# Changing a nanobody against a RiboL-PSP-HEPN domain-containing protein

Target, a RiboL-PSP-HEPN domain-containing protein from Betaproteobacteria: MTEEELYRDIASHALAGFQLIEEGLKNYIADYHDKVREFLPVNMVYEHRADEVANAPLGKLVDIFGKINANKQLIVELRSLQSKRNDLAHRALVNLYGPAKNGFDFSRNSTQLGELADDLGRLIEQILVERAELLQHGRLG

Starting nanobody, numbered sequentially like the target: QVQLVETGGGLVQPGGSLRLSCTASGFTVSGKLMTWYRQAPGKQRELVAVIYGARNITNYTDSVRGRFTISRDNTKNMVYLQMNSLKPEDTAVYYCNVYDTDSWGQGTQVTVSS

This is the structural model for those sequences.
Amino acid sequence: MTEEELYRDIASHALAGFQLIEEGLKNYIADYHDKVREFLPVNMVYEHRADEVANAPLGKLVDIFGKINANKQLIVELRSLQSKRNDLAHRALVNLYGPAKNGFDFSRNSTQLGELADDLGRLIEQILVERAELLQHGRLG
Amino acid sequence: QVQLVETGGGLVQPGGSLRLSCTASGFTVSGKLMTWYRQAPGKQRELVAVIYGARNITNYTDSVRGRFTISRDNTKNMVYLQMNSLKPEDTAVYYCNVYDTDSWGQGTQVTVSS
């Protein structure tokens, strides 16, 4: 296994992590609106279009999440992800267009990228905890 | 200071097994990108196995996939390489490393010979 092959593998895990963050946020937002609707009278109109978030970029999803969830530390960490995603995308482009020619340090970039993949996994779990707490709250025993 | 000490090498027949150990000091292995390399005489050092992240994501070079298993014990600050179904082409000095450093131990010799 070459250093470049290792980099590509870790990059794939990090990219999957960003997708899981987006899906977790979309699911939380959907459940939030379902929970709000459950407390309204049957004839009261409360509309939330699920398709409004279906193609929303990460930054938009984090903005919506930050308006409906009070976990400030989690929100701060999620807001930092947009620049980290952009940086990963930029480094992937450099790798595709001649990384050996440009002296790309696969070992250093793989270490940094592995740390990012781990952070994404932790944040995914925190979103799932927030979702579980939302779904449990107000449940009739 | 970062130190890495490899143990567990030896002489073994083809098809045999060995478990290599790497004792780390000066840093914690938990969550780090930890690696095993090997170097046969006259050849370049090659990456054999990697473990990274708190979820212990692993990967292997194709020639050892399914035969070797990297693992770690965070409480002992150790990394392991379980080597099964050993072949003569696995003969090399094996090194563990934290991927982002030039700190190398002396390695441990593995010799697979009938």
């Amino acid at each position: 296994m070459t250093e470049e092959e290792l980099y590509r593998d870790i990059a794939s895990h990090a990219l999957a992590g960003f997708q899981l963050i987006e899906e977790g946020l979309k699911n939380y937002i959907a459940d939030y609106h379902d929970k709000v609707r459950e407390f309204l009278p049957v004839n009261m109109v409360y509309e939330h279009r699920a398709d409004e978030v279906a193609n929303a970029p990460l930054g938009k999803l984090v903005d919506i999440f930050g308006k409906i969830n009070a976990n400030k530390q989690l929100i701060v960490e999620l807001r930092s992800l947009q620049s980290k995603r952009n940086d990963l995308a930029h480094r992937a482009l450099v790798n595709l267009y001649g990384p050996a020619k440009n002296g790309f340090d696969f070992s250093r970039n793989s270490t940094q990228l592995g740390e990012l993949a781990d952070d994404l996994g932790r944040l995914i779990e925190q979103i799932l905890v927030e979702r579980a707490e939302l779904l449990q709250h107000g449940r009739l025993g | 200071q970062v130190q890495l000490v490899e143990t567990g090498g030896g002489l073994v027949q083809p098809g045999g097994s060995l478990r290599l150990s790497c004792t780390a000091s000066g840093f914690t292995v938990s969550g780090k990108l930890m690696t095993w390399y090997r170097q046969a005489p006259g050849k370049q050092r090659e990456l054999v196995a990697v473990i990274y992240g708190a979820r212990n994501i692993t990967n292997y070079t194709d020639s050892v996939r399914g035969r070797f298993t990297i693992s770690r014990d965070n409480t002992k600050n150790m990394v392991y390489l379980q080597m099964n179904s050993l072949k003569p082409e696995d003969t090399a000095v094996y090194y563990c490393n934290v991927y982002d450093t030039d700190s190398w131990g002396q390695g441990t010799q593995v010799t697979v010979s009938s």

Every structure and every effect on binding described here was computed rather than measured.

## Trial 1: glycine 31 to histidine, tyrosine 52 to histidine, alanine 54 to leucine

With these changes, the nanobody was predicted to bind more loosely than the starting design, which remained the baseline. In CDR2, Tyr52 had packed against target Ile10 and hydrogen-bonded to target His13; His52 touched both but lacked the bond. His31 in CDR1 and Leu54 in CDR2 added packing on target Asp118, while binder Leu33 lost target Ser110. The losses may have outweighed the new packing.

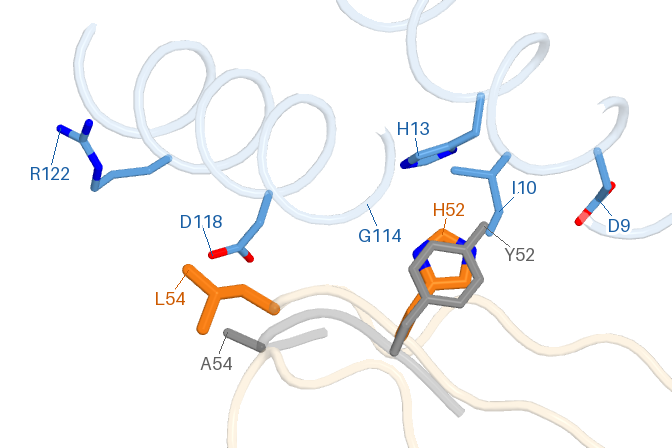
Tyrosine 52 to histidine and alanine 54 to leucine near target Ile10, His13 and Asp118, with old side chains gray, new ones orange and target residues blue. Dashes in these pictures mark polar contacts in a single prediction; the text counts only contacts that most of the models share.

## Trial 2: tyrosine 52 to asparagine, aspartate 100 to serine

Once Asn52 and Ser100 were introduced, the nanobody became a far weaker predicted binder, with no reliable placement on the target. Asp100 in CDR3 had only grazed target Arg108 and Thr111, so losing the ring that covered target Ile10 seemed the likelier cause.

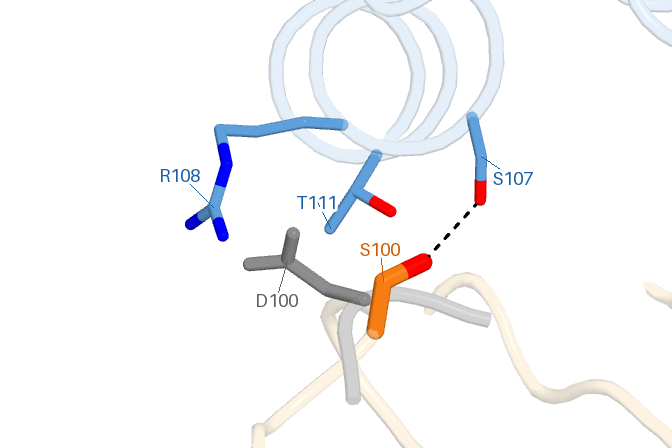
Aspartate 100 to serine beside target Ser107, Arg108 and Thr111.

## Trial 3: tyrosine 52 to histidine, aspartate 100 to asparagine

The computed verdict on this pair was neutral, and the baseline stood. His52 kept the packing on target Ile10 but lost the hydrogen bond to target His13. Asn100 packed against and hydrogen-bonded to target Ser107, and binder Ala54 gained packing on target Asp118 and Gly121. Gains and losses plausibly cancelled.

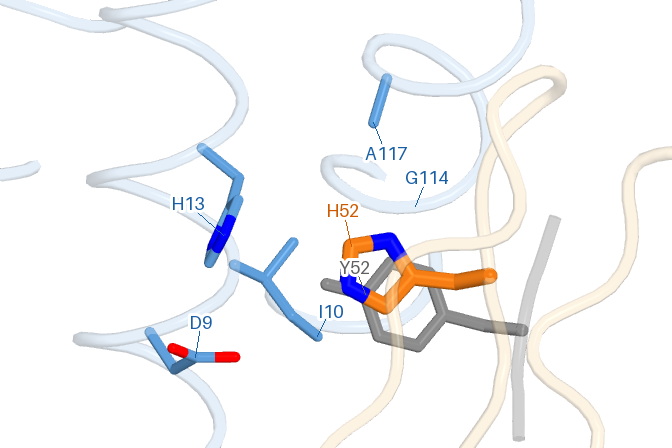
Tyrosine 52 to histidine near target Asp9, Ile10 and His13.

## Trial 4: valine 50 to isoleucine, arginine 55 to tyrosine, tyrosine 99 to phenylalanine

This variant was predicted to bind far more loosely, and its position was uncertain. Val50 in CDR2 had packed on target Met1 and Leu6, and Tyr99 in CDR3 on target Leu6, Ser107 and Ser110. Arg55 in CDR2 had hydrogen-bonded to the backbone of target Gly121 and formed a salt bridge with target Glu125. Tyrosine could not supply that charge, but the added bulk at 50 or the missing hydroxyl at 99 might also have mattered.

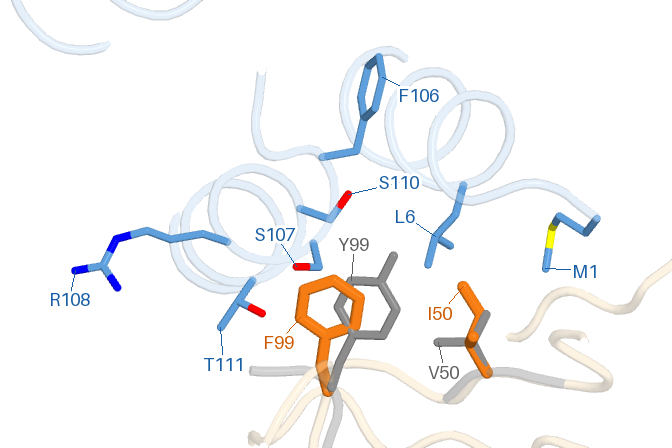
Tyrosine 99 to phenylalanine and valine 50 to isoleucine, laid onto the baseline pose near target Met1, Leu6 and Ser110.

## Trial 5: tyrosine 52 to histidine, arginine 55 to tyrosine

With His52 and Tyr55 in place, the nanobody became a much weaker predicted binder and could not be placed with confidence. The changes removed the side chains that had bonded to target His13 and Glu125. Since His52 had been tolerated in trial 3, suspicion fell on Tyr55, although that earlier variant had also carried Asn100.

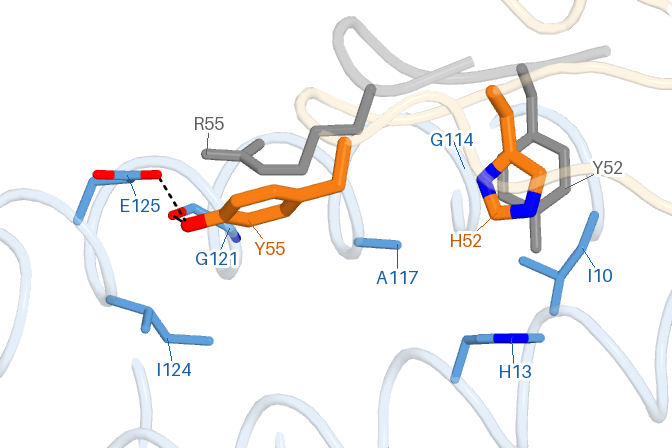
Arginine 55 to tyrosine and tyrosine 52 to histidine near target His13, Gly121 and Glu125.

## Trial 6: tyrosine 52 to phenylalanine, glycine 53 to arginine, asparagine 59 to aspartate

The predicted verdict was a large loss, and no dependable structure of the complex emerged. All these positions lay in CDR2. Asn59 had packed on target Met1 and hydrogen-bonded to target Asp9, which an aspartate would be expected to repel. Phe52 lacked tyrosine's hydroxyl, and Arg53 put a long side chain where glycine had just brushed target Asp118.

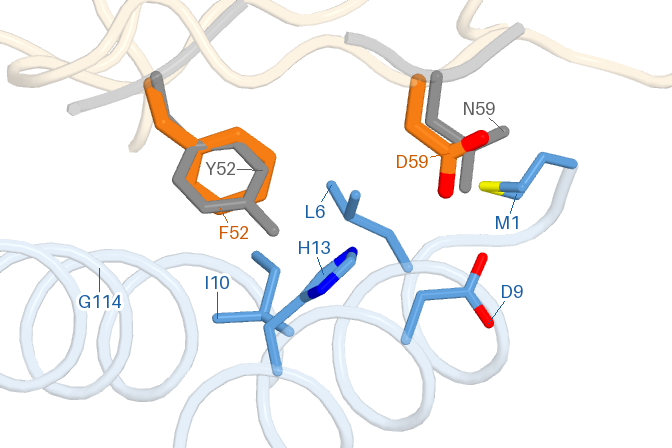
Tyrosine 52 to phenylalanine and asparagine 59 to aspartate near target Met1, Asp9 and His13.

## Trial 7: tyrosine 52 to isoleucine, alanine 54 to proline, arginine 55 to leucine

This nanobody was expected to bind far more loosely, and its orientation was unresolved. The backbone of Ala54 had hydrogen-bonded to target Asp118, a bond that proline, lacking an amide hydrogen, could not donate. The side chains bonding to target His13 and Glu125 went too, so CDR2 may have lost too much polar anchoring at once.

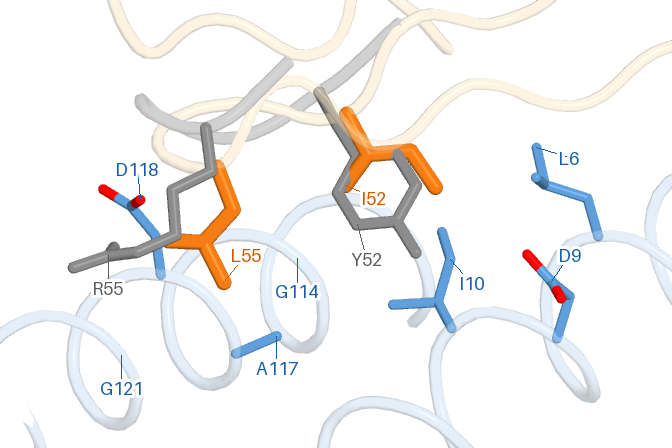
Tyrosine 52 to isoleucine and arginine 55 to leucine, laid onto the baseline pose near target Ile10, Asp118 and Gly121.

## Trial 8: tyrosine 52 to threonine, alanine 54 to lysine, arginine 55 to threonine

Once these changes were made, predicted binding became far weaker, with no trustworthy binding geometry. The short threonines probably could not reach target His13 and Glu125 as Tyr52 and Arg55 had. Any attraction between Lys54 and target Asp118 apparently did not compensate.

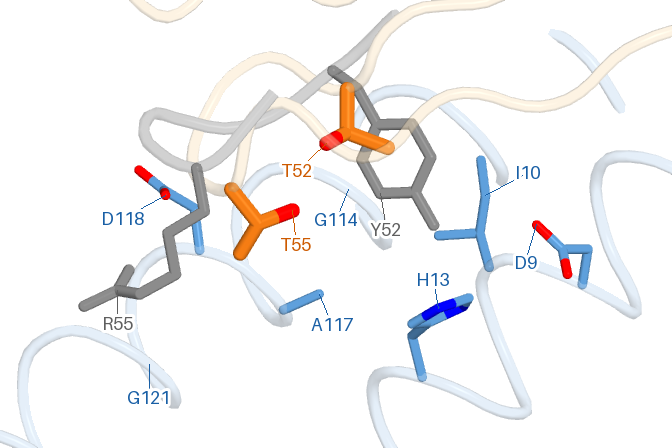
Tyrosine 52 to threonine and arginine 55 to threonine, laid onto the baseline pose near target Ile10, His13 and Gly121.

## Trial 9: valine 50 to proline, glycine 53 to tyrosine, aspartate 100 to serine

The computed verdict was a large loss, and the nanobody's placement was doubtful. Proline may have distorted the strand that held Val50 against target Met1 and Leu6, while Tyr53 may have crowded the loop near target Asp118. Asp100 had made little contact to lose.

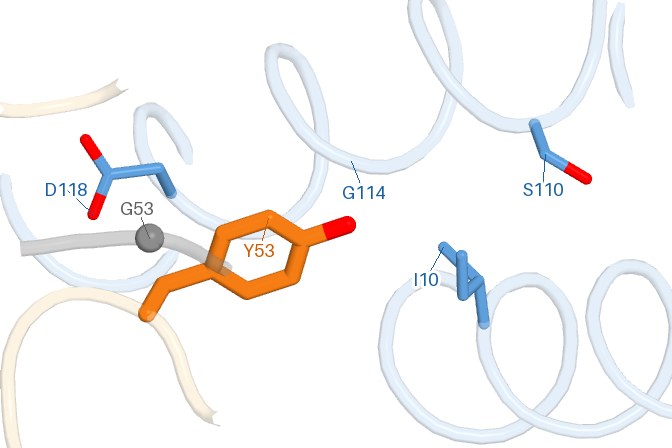
Glycine 53 to tyrosine, laid onto the baseline pose near target Ile10, Gly114 and Asp118.

## Trial 10: leucine 33 to phenylalanine, arginine 55 to histidine, tyrosine 99 to proline

This variant was predicted to bind more loosely, so the starting design was still the baseline. Leu33 in CDR1 and Tyr99 had both packed on target Ser110. Proline removed the ring at 99, and histidine was a poor substitute for arginine in the salt bridge to target Glu125. With no reliable pose, the new contacts could not explain the result.

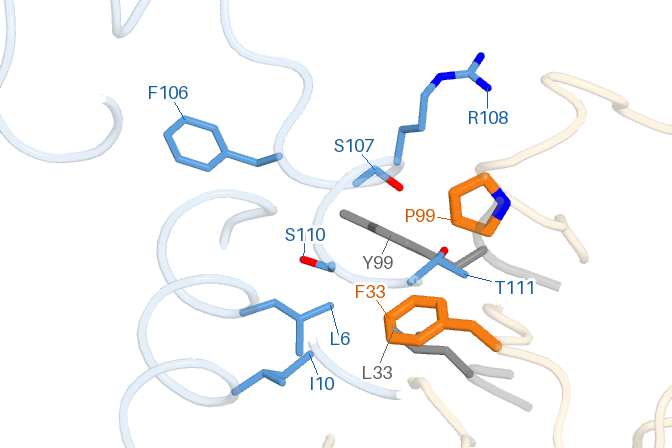
Leucine 33 to phenylalanine and tyrosine 99 to proline near target Leu6, Ile10 and Ser110.

## Trial 11: tyrosine 52 to proline, aspartate 100 to asparagine

With Pro52 and Asn100, the nanobody became a far weaker predicted binder and found no convincing position. This variant differed from the neutral one in trial 3 only at 52, which implicated proline. It probably could not cover target Ile10 as histidine had, and may have bent CDR2.

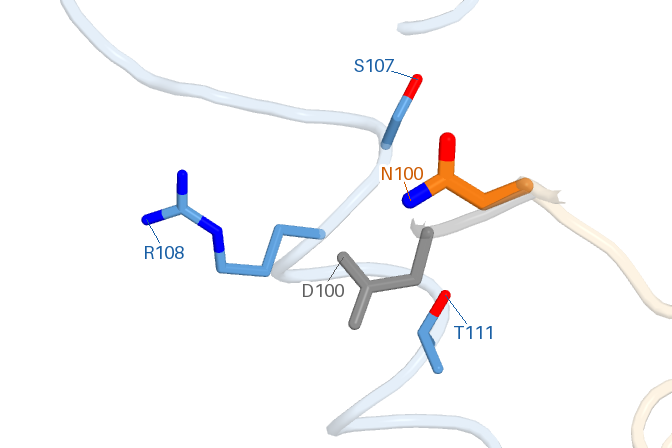
Aspartate 100 to asparagine beside target Ser107, Arg108 and Thr111.

## Trial 12: glycine 31 to histidine, alanine 54 to leucine, isoleucine 57 to tyrosine

The predicted verdict was a gain, and all three changes entered the baseline. Where Gly31 had made no lasting contact, His31 packed on and hydrogen-bonded to target Asp118. Leu54 kept its backbone bond to that aspartate and added packing on target Gly121 and Arg122. Tyr57 in CDR2 lay against target His13, as isoleucine had, but offered an aromatic ring. Trial 1 had also carried His31 and Leu54, so the difference lay in adding Tyr57, keeping Tyr52, or both.

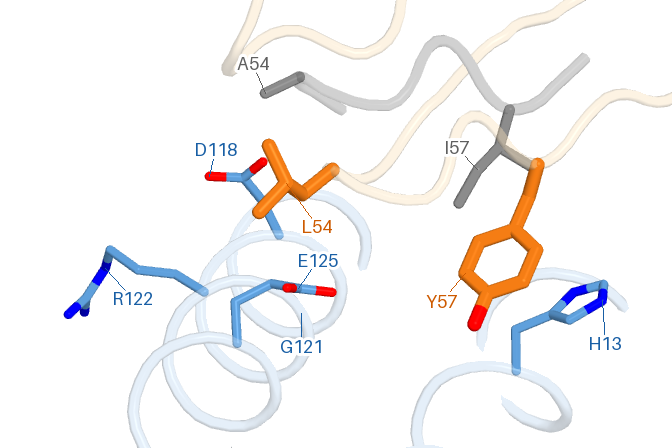
Alanine 54 to leucine and isoleucine 57 to tyrosine near target His13, Gly121 and Arg122.

## Trial 13: tyrosine 52 to glutamate, tyrosine 99 to histidine

This pair was predicted to make binding far looser, and the complex was poorly defined. In the new baseline, Tyr52 had hydrogen-bonded to target Asp9 and His13 and packed on target Ile10. Glutamate likely brought an unfavorable charge close to that aspartate. His99 replaced a larger ring that had packed on target Leu6 and hydrogen-bonded to target Ser107.

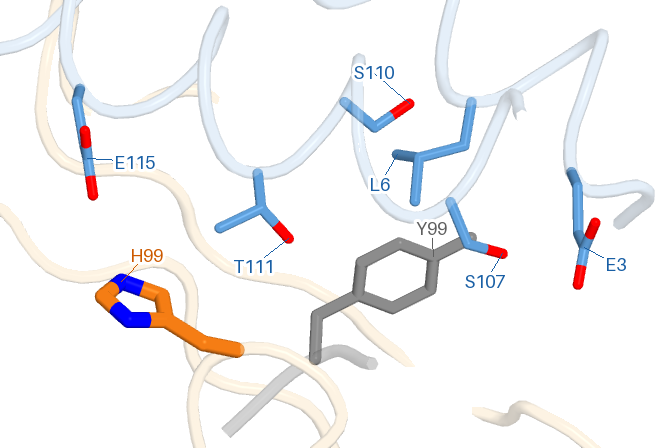
Tyrosine 99 to histidine, laid onto the baseline pose near target Leu6, Ser107 and Ser110.

## Trial 14: tyrosine 57 to tryptophan, tyrosine 99 to valine, aspartate 100 to asparagine

Once these changes were introduced, the nanobody became a much weaker predicted binder, with no credible placement. Valine lacked the reach and hydroxyl with which Tyr99 had engaged target Leu6 and Ser107, and tryptophan may have been too bulky beside target His13. Asn100 closely resembled the aspartate that had rested on target Ser107, making it a less likely cause.

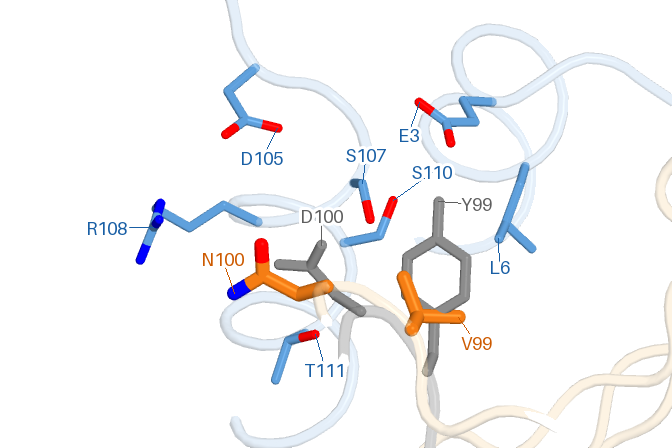
Tyrosine 99 to valine and aspartate 100 to asparagine near target Leu6, Ser107 and Arg108.

## Trial 15: serine 30 to glutamate, leucine 33 to isoleucine

The computed verdict on these CDR1 changes was a gain, and both joined the baseline. Glu30, like serine, only skimmed target Asp118. Leu33 had packed on target Ile10 and Ser110, whereas Ile33 packed on target Gly114. Isoleucine's branch near the backbone may have suited the flat surface that a glycine leaves on a helix, but the contacts did not clearly explain the gain.

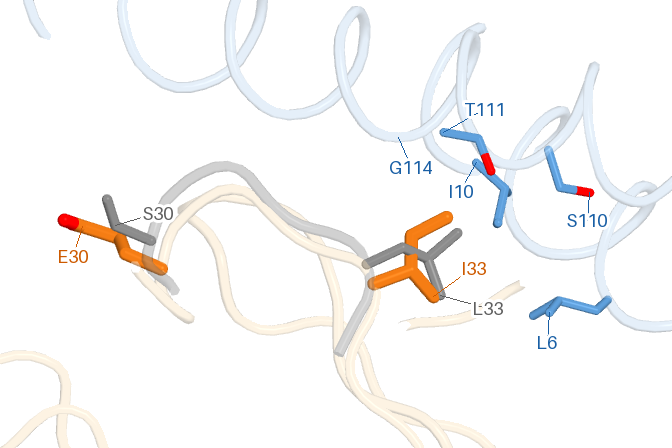
Leucine 33 to isoleucine and serine 30 to glutamate, with target Ile10, Ser110 and Gly114.

## Trial 16: tyrosine 52 to arginine, arginine 55 to glycine, asparagine 59 to serine

This variant was predicted to bind more loosely and was not kept. Arg52 formed a salt bridge with target Asp9 and retained contact with target Ile10 and His13. Ser59 still hydrogen-bonded to that aspartate but no longer packed on it. Arg55 had by now only grazed target Leu20, Ile124 and Glu125, and glycine made no stable contact. Binder Ile33 lost target Gly114, and binder Leu54 lost target Arg122. The salt bridge apparently did not repay the lost packing.

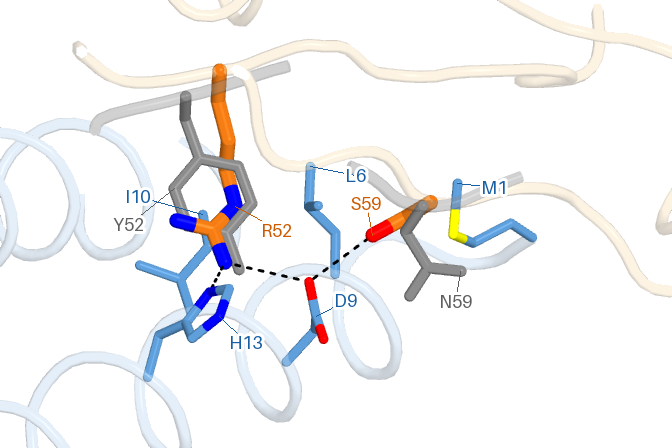
Tyrosine 52 to arginine and asparagine 59 to serine near target Met1, Asp9 and His13.

## Trial 17: tyrosine 52 to histidine, arginine 55 to leucine, aspartate 100 to tyrosine

With these changes, the nanobody became a tighter predicted binder, and all three were carried forward. Its position on the target shifted. His52 packed on target Ala117, giving up tyrosine's contacts with target Asp9, Ile10 and His13, while Leu55 settled against that histidine. Tyr100 lightly touched target Ser110 and Thr111, where Asp100 had packed on target Ser107.

Binder His31 gained packing on target Gly121, Arg122 and Glu125, and binder Leu54 lost target Asp118 and Arg122. His52 and Leu55 had each appeared in earlier losses, so their value probably depended on the surrounding changes and the new pose.

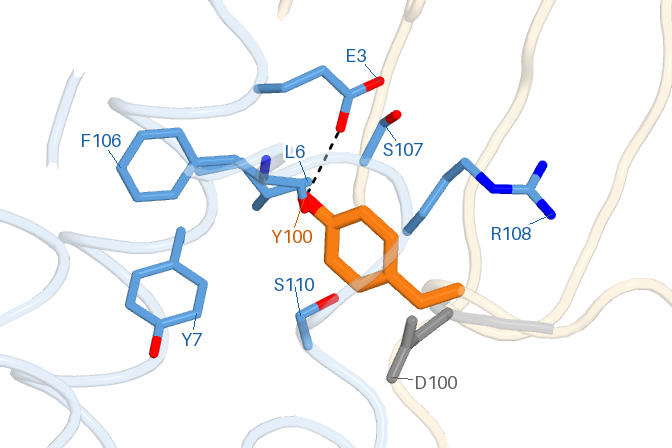
Aspartate 100 to tyrosine near target Ser107, Arg108 and Ser110, with the previous binder laid onto the new pose.

## The resulting design

The best design came from trial 17: QVQLVETGGGLVQPGGSLRLSCTASGFTVEHKIMTWYRQAPGKQRELVAVIHGLLNYTNYTDSVRGRFTISRDNTKNMVYLQMNSLKPEDTAVYYCNVYYTDSWGQGTQVTVSS

It carried Glu30, His31, Ile33, His52, Leu54, Leu55, Tyr57 and Tyr100. It was predicted to bind far better than the starting nanobody, and its interface was modelled with confidence.

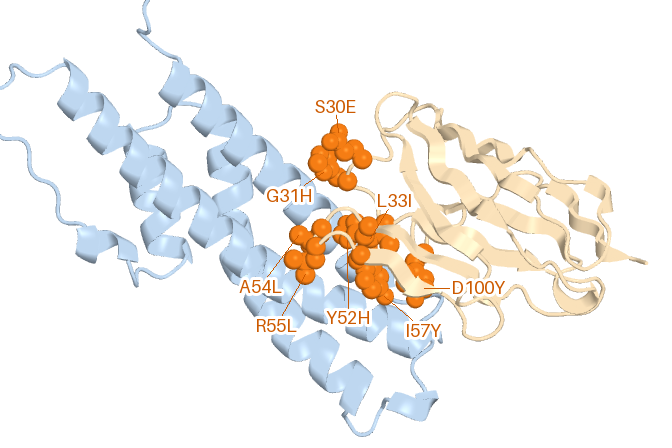
The whole complex, with the target pale blue, the binder pale orange and side chains that differ from the start as orange spheres.

## What this target wanted from a binder

The predictions favored hydrophobic and aromatic cover for target Met1, Leu6, Ile10 and His13. Binder Leu47 and Val50 covered the first two, Tyr57 stretched along the helix from target Leu6 to His13, and Leu54 and Leu55 also met that histidine. Binder Tyr99 bridged target Leu6, Ser110 and Gly114, while the more compact Ile33 and His52 fitted against target Gly114 and Ala117, respectively.

The target's acidic residues had polar or positive partners in the final model. Binder Tyr37 hydrogen-bonded to target Glu3, and binder Tyr57 and Asn59 to target Asp9. Target Asp118 took a salt bridge from binder Lys32 and a hydrogen bond from the backbone of binder Ile33. Binder His31 packed further along the same helix.

The predictions disfavored prolines at the contact positions tried, acidic side chains near target Asp9, bulky replacements for binder Gly53, and replacing binder Val50 or Tyr99. At binder position 52, only tyrosine and histidine appeared in designs that held or improved predicted binding. Since every trial combined changes, these preferences applied most securely to the combinations tested.